# Side-chain changes in a nanobody against a Pannonibacter DUF1653 protein

The target was a DUF1653 domain-containing protein from Pannonibacter.

Target sequence: MGAASLAGGLDPALRGSLWRHRKTQGVYRIVGRCRIEASGLHAFLYQGQDGTIWARPVDEFLDGRFERLTGEQDA

Starting nanobody sequence: EVQLVESGGGLVQAGGSLRLSCAASGFTVSSKPMDWYRQAPGKQRVVVASIYIDGSINYSNSVKGRFTISRDNAKNTVYLQMNSLKPEDTAVYYCAAILLDTDTPAITYYWGQGTQVTVSS

Folding the sequences together gives this model.
Amino acid sequence: MGAASLAGGLDPALRGSLWRHRKTQGVYRIVGRCRIEASGLHAFLYQGQDGTIWARPVDEFLDGRFERLTGEQDA
Amino acid sequence: EVQLVESGGGLVQAGGSLRLSCAASGFTVSSKPMDWYRQAPGKQRVVVASIYIDGSINYSNSVKGRFTISRDNAKNTVYLQMNSLKPEDTAVYYCAAILLDTDTPAITYYWGQGTQVTVSS
């Protein structure tokens, strides 16, 4: 039994998720993944409100500089 | 092999408290972001609490102020302290980690089996 199958190498729970950069308050959507050729590192591809697509290594993206915005309502 | 095992769920009356545990093996909980998700009947699985690599924490608005995520690195365990429980907190709660699999270059969530929390009024 392996891990759940992944379409496009990115877990469905991550694809399309919204994240806020804590320092700048900018909101981004994870739109994909890539591998950075020079380093071999995996990166998230994420899109800002102006349409720019950014790339950042996974562990750097997840170090705490971005916080995940949830879909649950109560406030 | 990566495993996440949740425990601590149960039936509790509204206003009560529960503490969920997620024992991890195959990786160190302090080196990866760790999440608690929940799935209420008929709803999609959604994240309610996260602790990131640098130790910063985020909560969904629905649980902020009532739930507390923490980790115990010596026990390789993540916790969710749930206070002031409401019937709408009734759900299966899952512990999750985001890991890279170097053999299959994918970014994936690993999930536990889930633990049921039922809050009665």
């Amino acid at each position: 039994m392996g891990a759940a199958s992944l379409a496009g190498g990115l877990d469905p729970a991550l694809r399309g998720s919204l994240w806020r950069h804590r320092k700048t308050q900018g909101v981004y959507r994870i739109v994909g993944r890539c591998r950075i050729e020079a380093s071999g590192l995996h990166a998230f591809l994420y899109q800002g409100q102006d349409g720019t697509i950014w790339a950042r290594p996974v562990d750097e993206f997840l170090d705490g500089r971005f916080e995940r915005l949830t879909g649950e309502q109560d406030a | 092999e990566v495993q996440l095992v949740e425990s601590g769920g149960g039936l509790v009356q509204a206003g009560g408290s529960l503490r969920l545990s997620c024992a991890a093996s195959g990786f160190t909980v302090s080196s990866k972001p760790m999440d608690w998700y929940r799935q209420a009947p008929g709803k999609q699985r959604v994240v309610v609490a996260s602790i990131y690599i640098d130790g910063s924490i985020n909560y969904s608005n629905s649980v902020k102020g009532r739930f507390t995520i923490s980790r115990d690195n010596a026990k390789n365990t993540v916790y969710l302290q749930m206070n002031s429980l409401k019937p709408e907190d009734t759900a299966v709660y899952y512990c999750a980690a985001i890991l890279l699999d170097t053999d299959t270059p994918a970014i994936t969530y690993y999930w536990g089996q889930g633990t049921q929390v039922t809050v009665s009024s």

All structures and binding effects described here were computed, and would need to be confirmed by experiment.

## CDR2 and CDR1 near target R22 and D59

The first design made the change S56M in CDR2 of the starting nanobody, with residues numbered sequentially along each chain. S56 had only brushed target R22 and G64. Incorporating S56M was predicted to reduce affinity, so the starting sequence remained the template, the best design so far and the basis for the next. The variant could not be placed reliably on the target. One possible reason was that a long, nonpolar methionine suited this polar edge less well than a small serine.

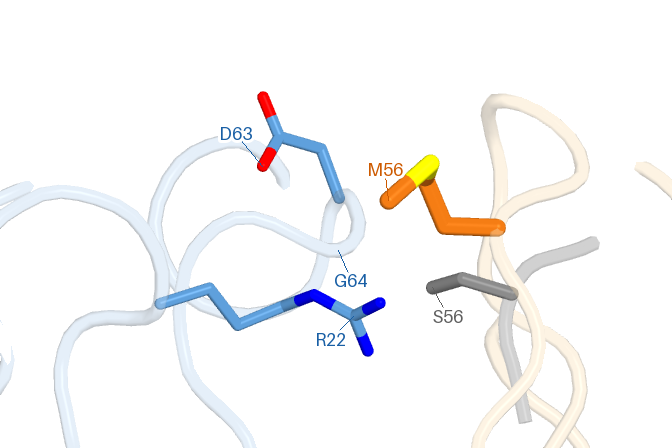
S56M near target R22, D63 and G64, with the old side chain in gray, the new one in orange and target residues in blue. Only one of the repeated predictions is pictured each time, with dashes for its possible hydrogen bonds; the text goes by what most predictions agree on, which may be fewer bonds.

The next design was K32G+Y110F. K32 in CDR1 had formed a salt bridge with target D59, whereas Y110 in CDR3 had no consistent contact with the target. When the binder underwent both changes, its complex was expected to form less readily. No dependable binding geometry emerged. Loss of the charge pair, added flexibility from glycine or removal of the tyrosine hydroxyl could each have contributed.

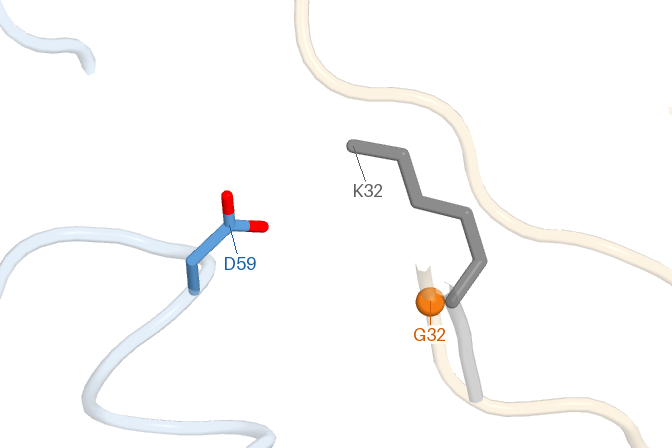
K32G beside target D59, with the variant superimposed on the template's pose.

## CDR3 and the patch around target L10, F44 and V58

I107W+Y109W enlarged two CDR3 residues. I107 had packed against target L10, R33, F44 and V58, while its backbone hydrogen-bonded to those of target G9 and D11. Y109 had rested on target D11, A13 and L14, with a backbone hydrogen bond to target D11 and a further hydrogen bond to target R68. With the two tryptophans, the binder was predicted to hold the target less firmly. Its position became uncertain. The indole rings may have been too bulky for this closely fitted stretch, although neither change was tested alone.

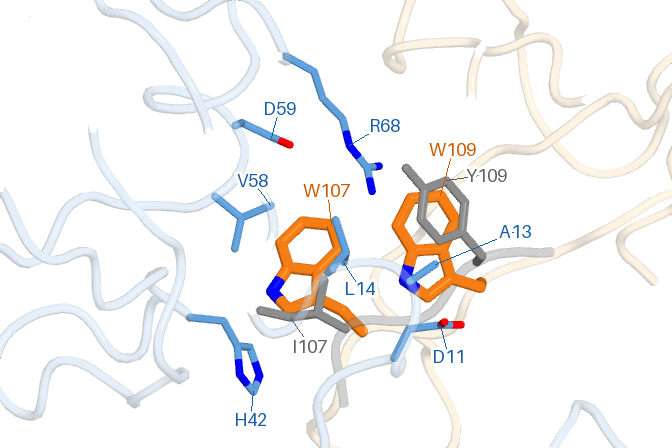
I107W+Y109W overlaid on the template's pose, among target residues including D11, L14, V58 and R68.

I107A shortened the isoleucine that had lain against target L10, R33, F44 and V58. Incorporating this single change lowered the computed affinity. The model settled on no clear arrangement of the complex. Alanine can make the same backbone hydrogen bonds as isoleucine, so the likely cost was the loss of nonpolar packing that helped seat the loop.

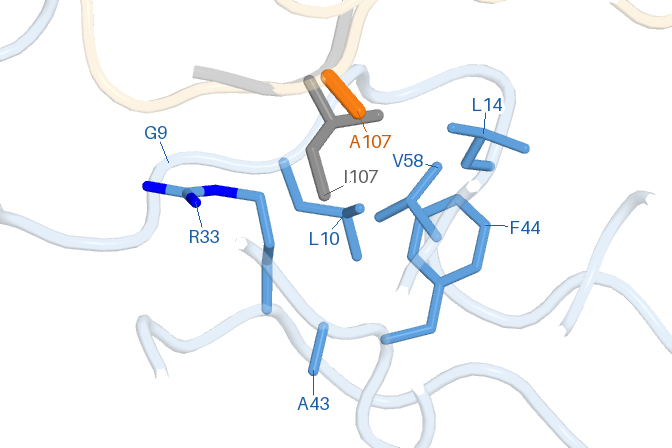
I107A and its surroundings, including target L10, R33, F44 and V58.

L100P+I107M paired another replacement of that isoleucine with a change at CDR3 residue L100, which had leaned on target H42. Once the binder carried this pair, the complex was predicted to form less readily. The structure was too uncertain for new contacts to be assigned. Proline could have distorted the loop, and flexible methionine could have filled the patch less well than branched isoleucine, but the two effects could not be separated.

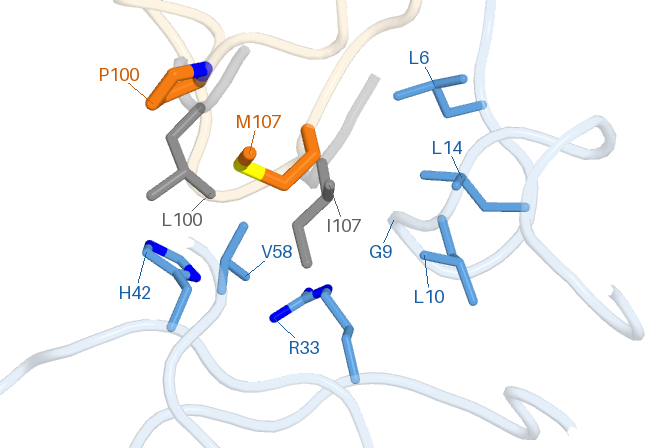
L100P+I107M superimposed on the template's pose, near target L10, R33, H42 and V58.

## CDR2 beside target R22 and E67, and CDR3 beside target L14 and G9

N58S shortened a CDR2 asparagine that had packed against target E67 and hydrogen-bonded to the backbone of target R68. With N58S, the modelled binder held the target more firmly, and this design became the template. S58 only grazed target R22, E67 and R68, so the contacts did not explain the gain. A smaller polar residue may have let its neighbours settle more comfortably.

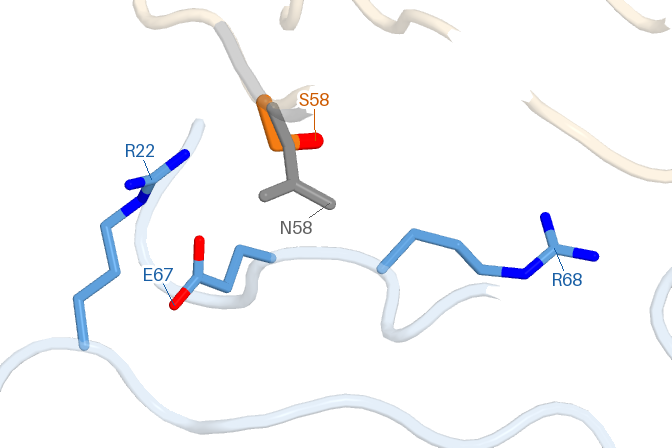
N58S alongside target R22, E67 and R68.

I98D put an acidic side chain in CDR3, where isoleucine had contacted target L14 and L62. Incorporating I98D was predicted to reduce affinity sharply. No trustworthy bound structure was obtained. A carboxylate is costly to remove from water, and two leucine side chains would offer it neither a countercharge nor a hydrogen bond, which probably accounted for the size of the loss.

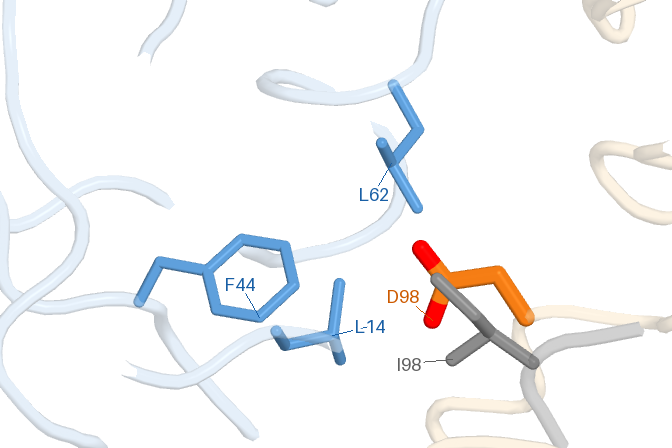
I98D placed on the template's pose, with target L14, F44 and L62.

S56A removed the hydroxyl from the CDR2 serine, which in this template lightly touched target R22, D63 and G64. After this change, the complex was expected to form less readily. A56 still skimmed target R22 and G64, and the small difference in contacts offered little explanation. Because both methionine and alanine fell short, the serine hydroxyl may have mattered for local hydration or for the shape of the turn.

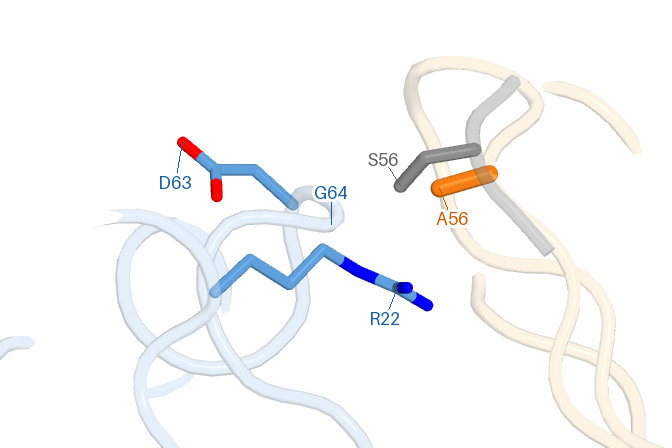
S56A next to target R22, D63 and G64.

A106P+T108S altered the residues on either side of binder I107. A106 had sat against target G9, and T108 had hydrogen-bonded to target D11. With both changes, the binder was predicted to grip the target less firmly. P106 still met target G9, but S108 lost the hydrogen bond and made only a glancing contact with target A3. The backbone hydrogen bond from binder P105 to target R33 also disappeared. These losses suggested a shift in the loop, which either change could have caused.

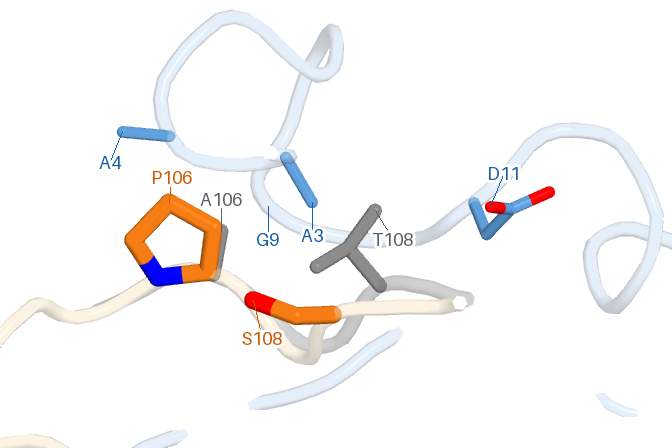
A106P+T108S with target A3, A4, G9 and D11.

## CDR1 and CDR2 around target L62

P33A replaced a CDR1 proline that had packed against target L62. Incorporating P33A boosted the predicted affinity greatly, and the change joined N58S in the template. A33 lay against the same leucine, so no new contact accounted for the improvement. Removing the proline ring frees the backbone and restores its amide hydrogen, which may have allowed a less strained CDR1 conformation.

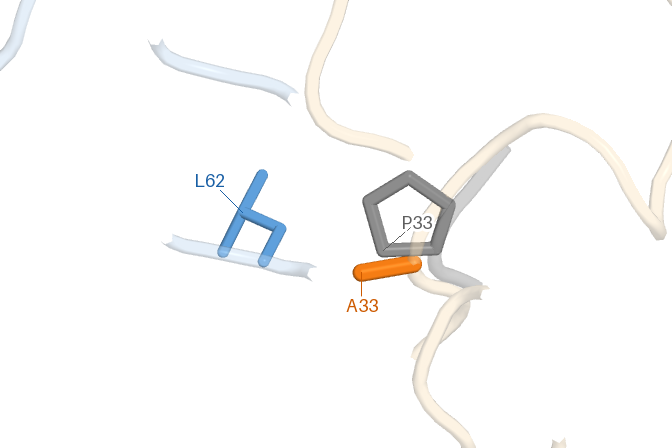
P33A beside target L62.

I53Y introduced an aromatic ring into CDR2. I53 had contacted target D59, L62 and D63, and shared a backbone hydrogen bond with target L62. When the binder underwent I53Y, its complex was computed to form less readily. Y53 kept those contacts and added a hydrogen bond to target D59, while the salt bridge between binder K32 and that aspartate was lost. Tyrosine may have competed for the aspartate or simply fitted less well. The added hydrogen bond brought no net benefit.

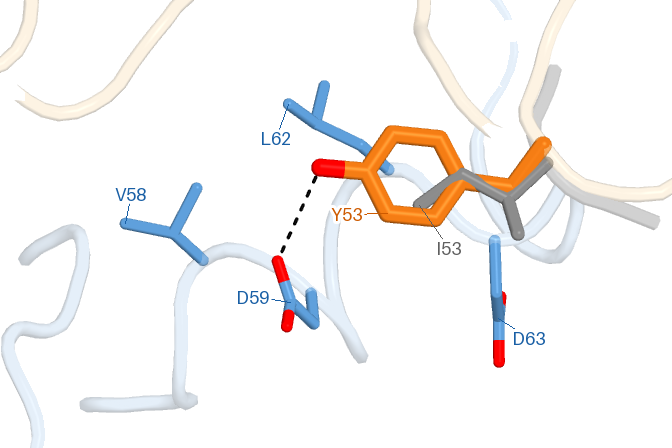
I53Y among target V58, D59, L62 and D63.

## CDR2 and CDR3 at target R68, R22 and R33

S58A+Y109L changed one residue in each loop. S58 had made only faint contact with target R22, E67 and R68, while Y109 had covered target D11, A13 and L14 and hydrogen-bonded to target R68. With this pair, the binder was expected to hold the target less firmly. L109 preserved the packing and the backbone hydrogen bond to target D11, but had no hydroxyl for target R68. A58 brushed target R22 and E67, and the salt bridge from binder K32 was again absent. The lost bond to the arginine was a plausible cause, although S58A could have shared the responsibility.

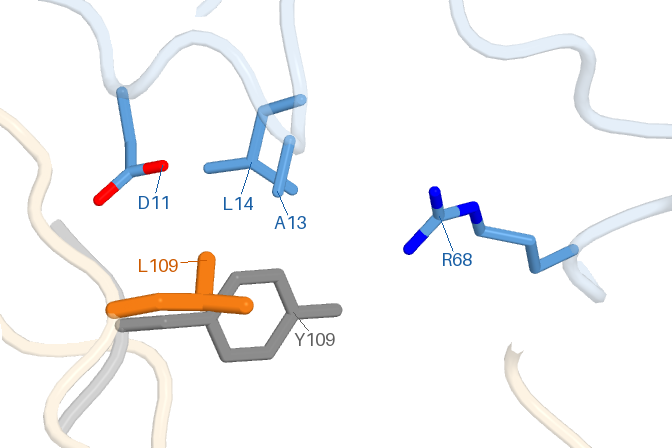
Y109L with target D11, A13, L14 and R68.

I57T+P105G changed two residues that had hydrogen-bonded through their backbones, I57 to target R22 and P105 to target R33. Incorporating both raised the predicted affinity, and both were carried into the template. T57 and G105 retained those bonds, and binder T102 gained a backbone hydrogen bond to target H42. Glycine may have let CDR3 bend toward the histidine, and threonine may have suited a position where isoleucine had found no packing partner on the target. Neither could be credited alone. The salt bridge between binder K32 and target D59 was lost here too, which suggested that it was dispensable.

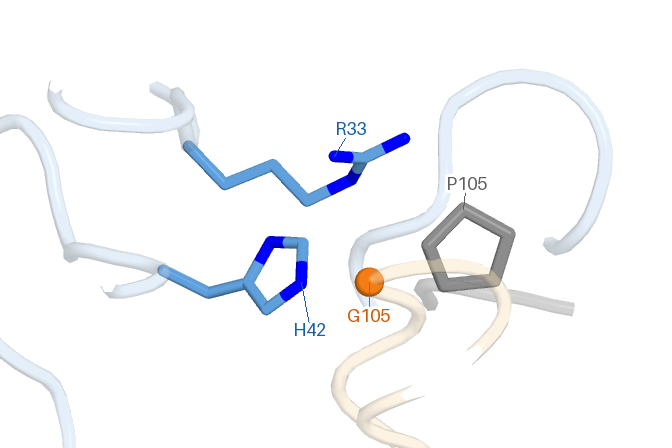
P105G near target R33 and H42.

## CDR3 against target L14, L62 and G9

I98F enlarged the isoleucine that had rested on target L14 and L62, while keeping the position nonpolar. After this change, the complex was predicted to form far less readily. F98 touched both leucines and also reached target F44. Elsewhere, binder D35 gained a salt bridge with target R68, and binder L100 lost its contact with target V58. The contacts alone did not explain so large a decline, but the rigid ring may have crowded the site and displaced the loop. Together with I98D, this result suggested that both shape and nonpolar character mattered here.

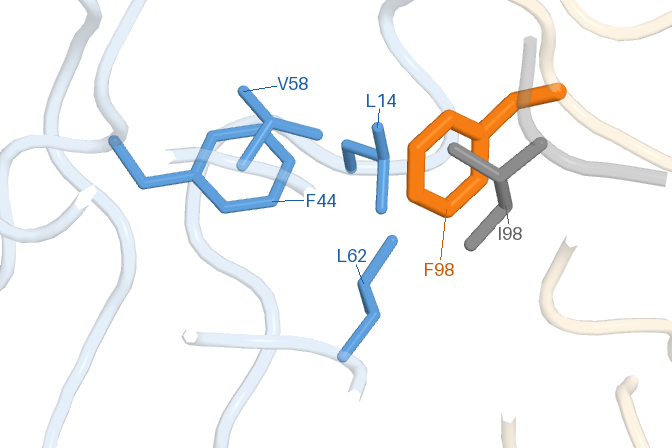
I98F among target L14, F44, V58 and L62.

A106T placed a branched, polar residue where alanine had met target G9. With A106T, the modelled binder held the target about as firmly, and the template was kept. T106 made the same contact, probably because there was room for the extra atoms but little for them to engage.

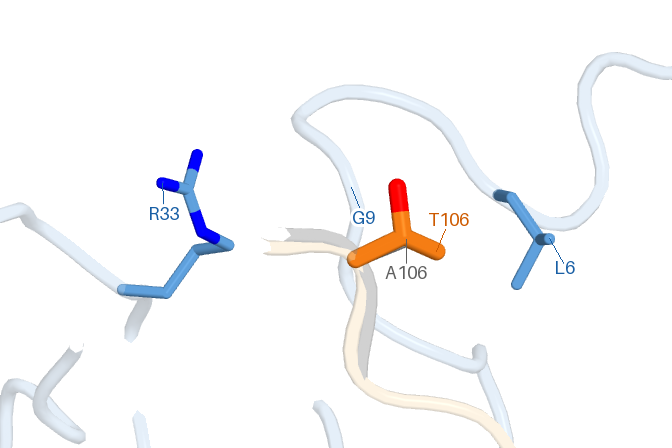
A106T near target L6, G9 and R33.

A106K put a long, positively charged side chain in place of the same alanine beside target G9. Incorporating A106K left the predicted affinity essentially unaltered, and it was not adopted. K106 only grazed target G9 and R33. Tolerance of both threonine and lysine suggested that this side chain could point toward solvent.

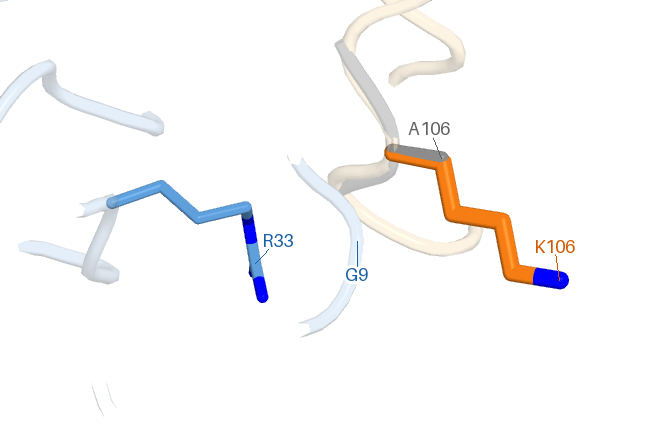
A106K beside target G9 and R33.

## The interface as a whole

The best design carried P33A+I57T+N58S+P105G. It was predicted to bind far better than the starting nanobody, and its interface was modelled with confidence.

Its sequence was: EVQLVESGGGLVQAGGSLRLSCAASGFTVSSKAMDWYRQAPGKQRVVVASIYIDGSTSYSNSVKGRFTISRDNAKNTVYLQMNSLKPEDTAVYYCAAILLDTDTGAITYYWGQGTQVTVSS

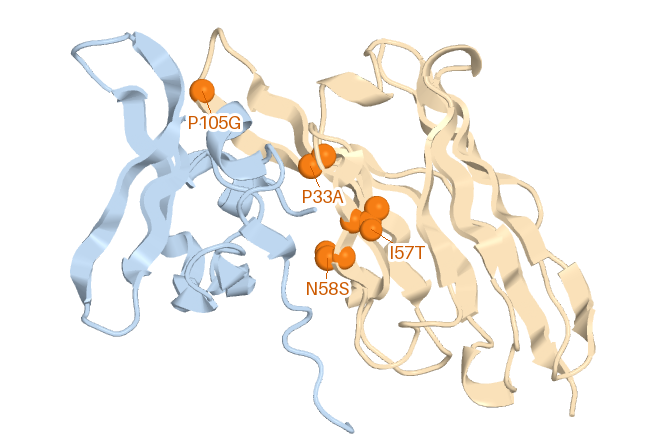
The whole final complex, with the target in pale blue, the binder in pale orange and the side chains that differ from the start as orange spheres.

The predictions favored a binder whose CDR3 covered the target's nonpolar surface with medium-sized, branched side chains. Binder I98 lay on target L14 and L62, I107 on target L10, R33, F44 and V58, and L100 on target H42 and V58. Binder Y109 combined packing on target D11, A13 and L14 with a hydrogen bond to target R68, although it was never changed alone. Backbone hydrogen bonds tied the loop to target G9, D11, R33 and H42. In CDR2, isoleucine was preferred to tyrosine at position 53. Binder Y52 and D54, along with framework residues Y37, V47 and S60, also contacted the target but were not varied.

Around this core, the predictions favored small binder residues: alanine at 33, serine at 56 and 58, and threonine at 57 together with glycine at 105. Position 106 accepted alanine, threonine or lysine. The changes most clearly to avoid were an acidic or aromatic residue at 98, followed by truncation at 107 and nonpolar replacements at 56. Paired tryptophans at 107 and 109 were also disfavored, as were both designs that added a proline to CDR3. Overall, predicted binding benefited from preserving the fit of the nonpolar core and trimming selected residues around it, rather than from adding bulk to gain contacts.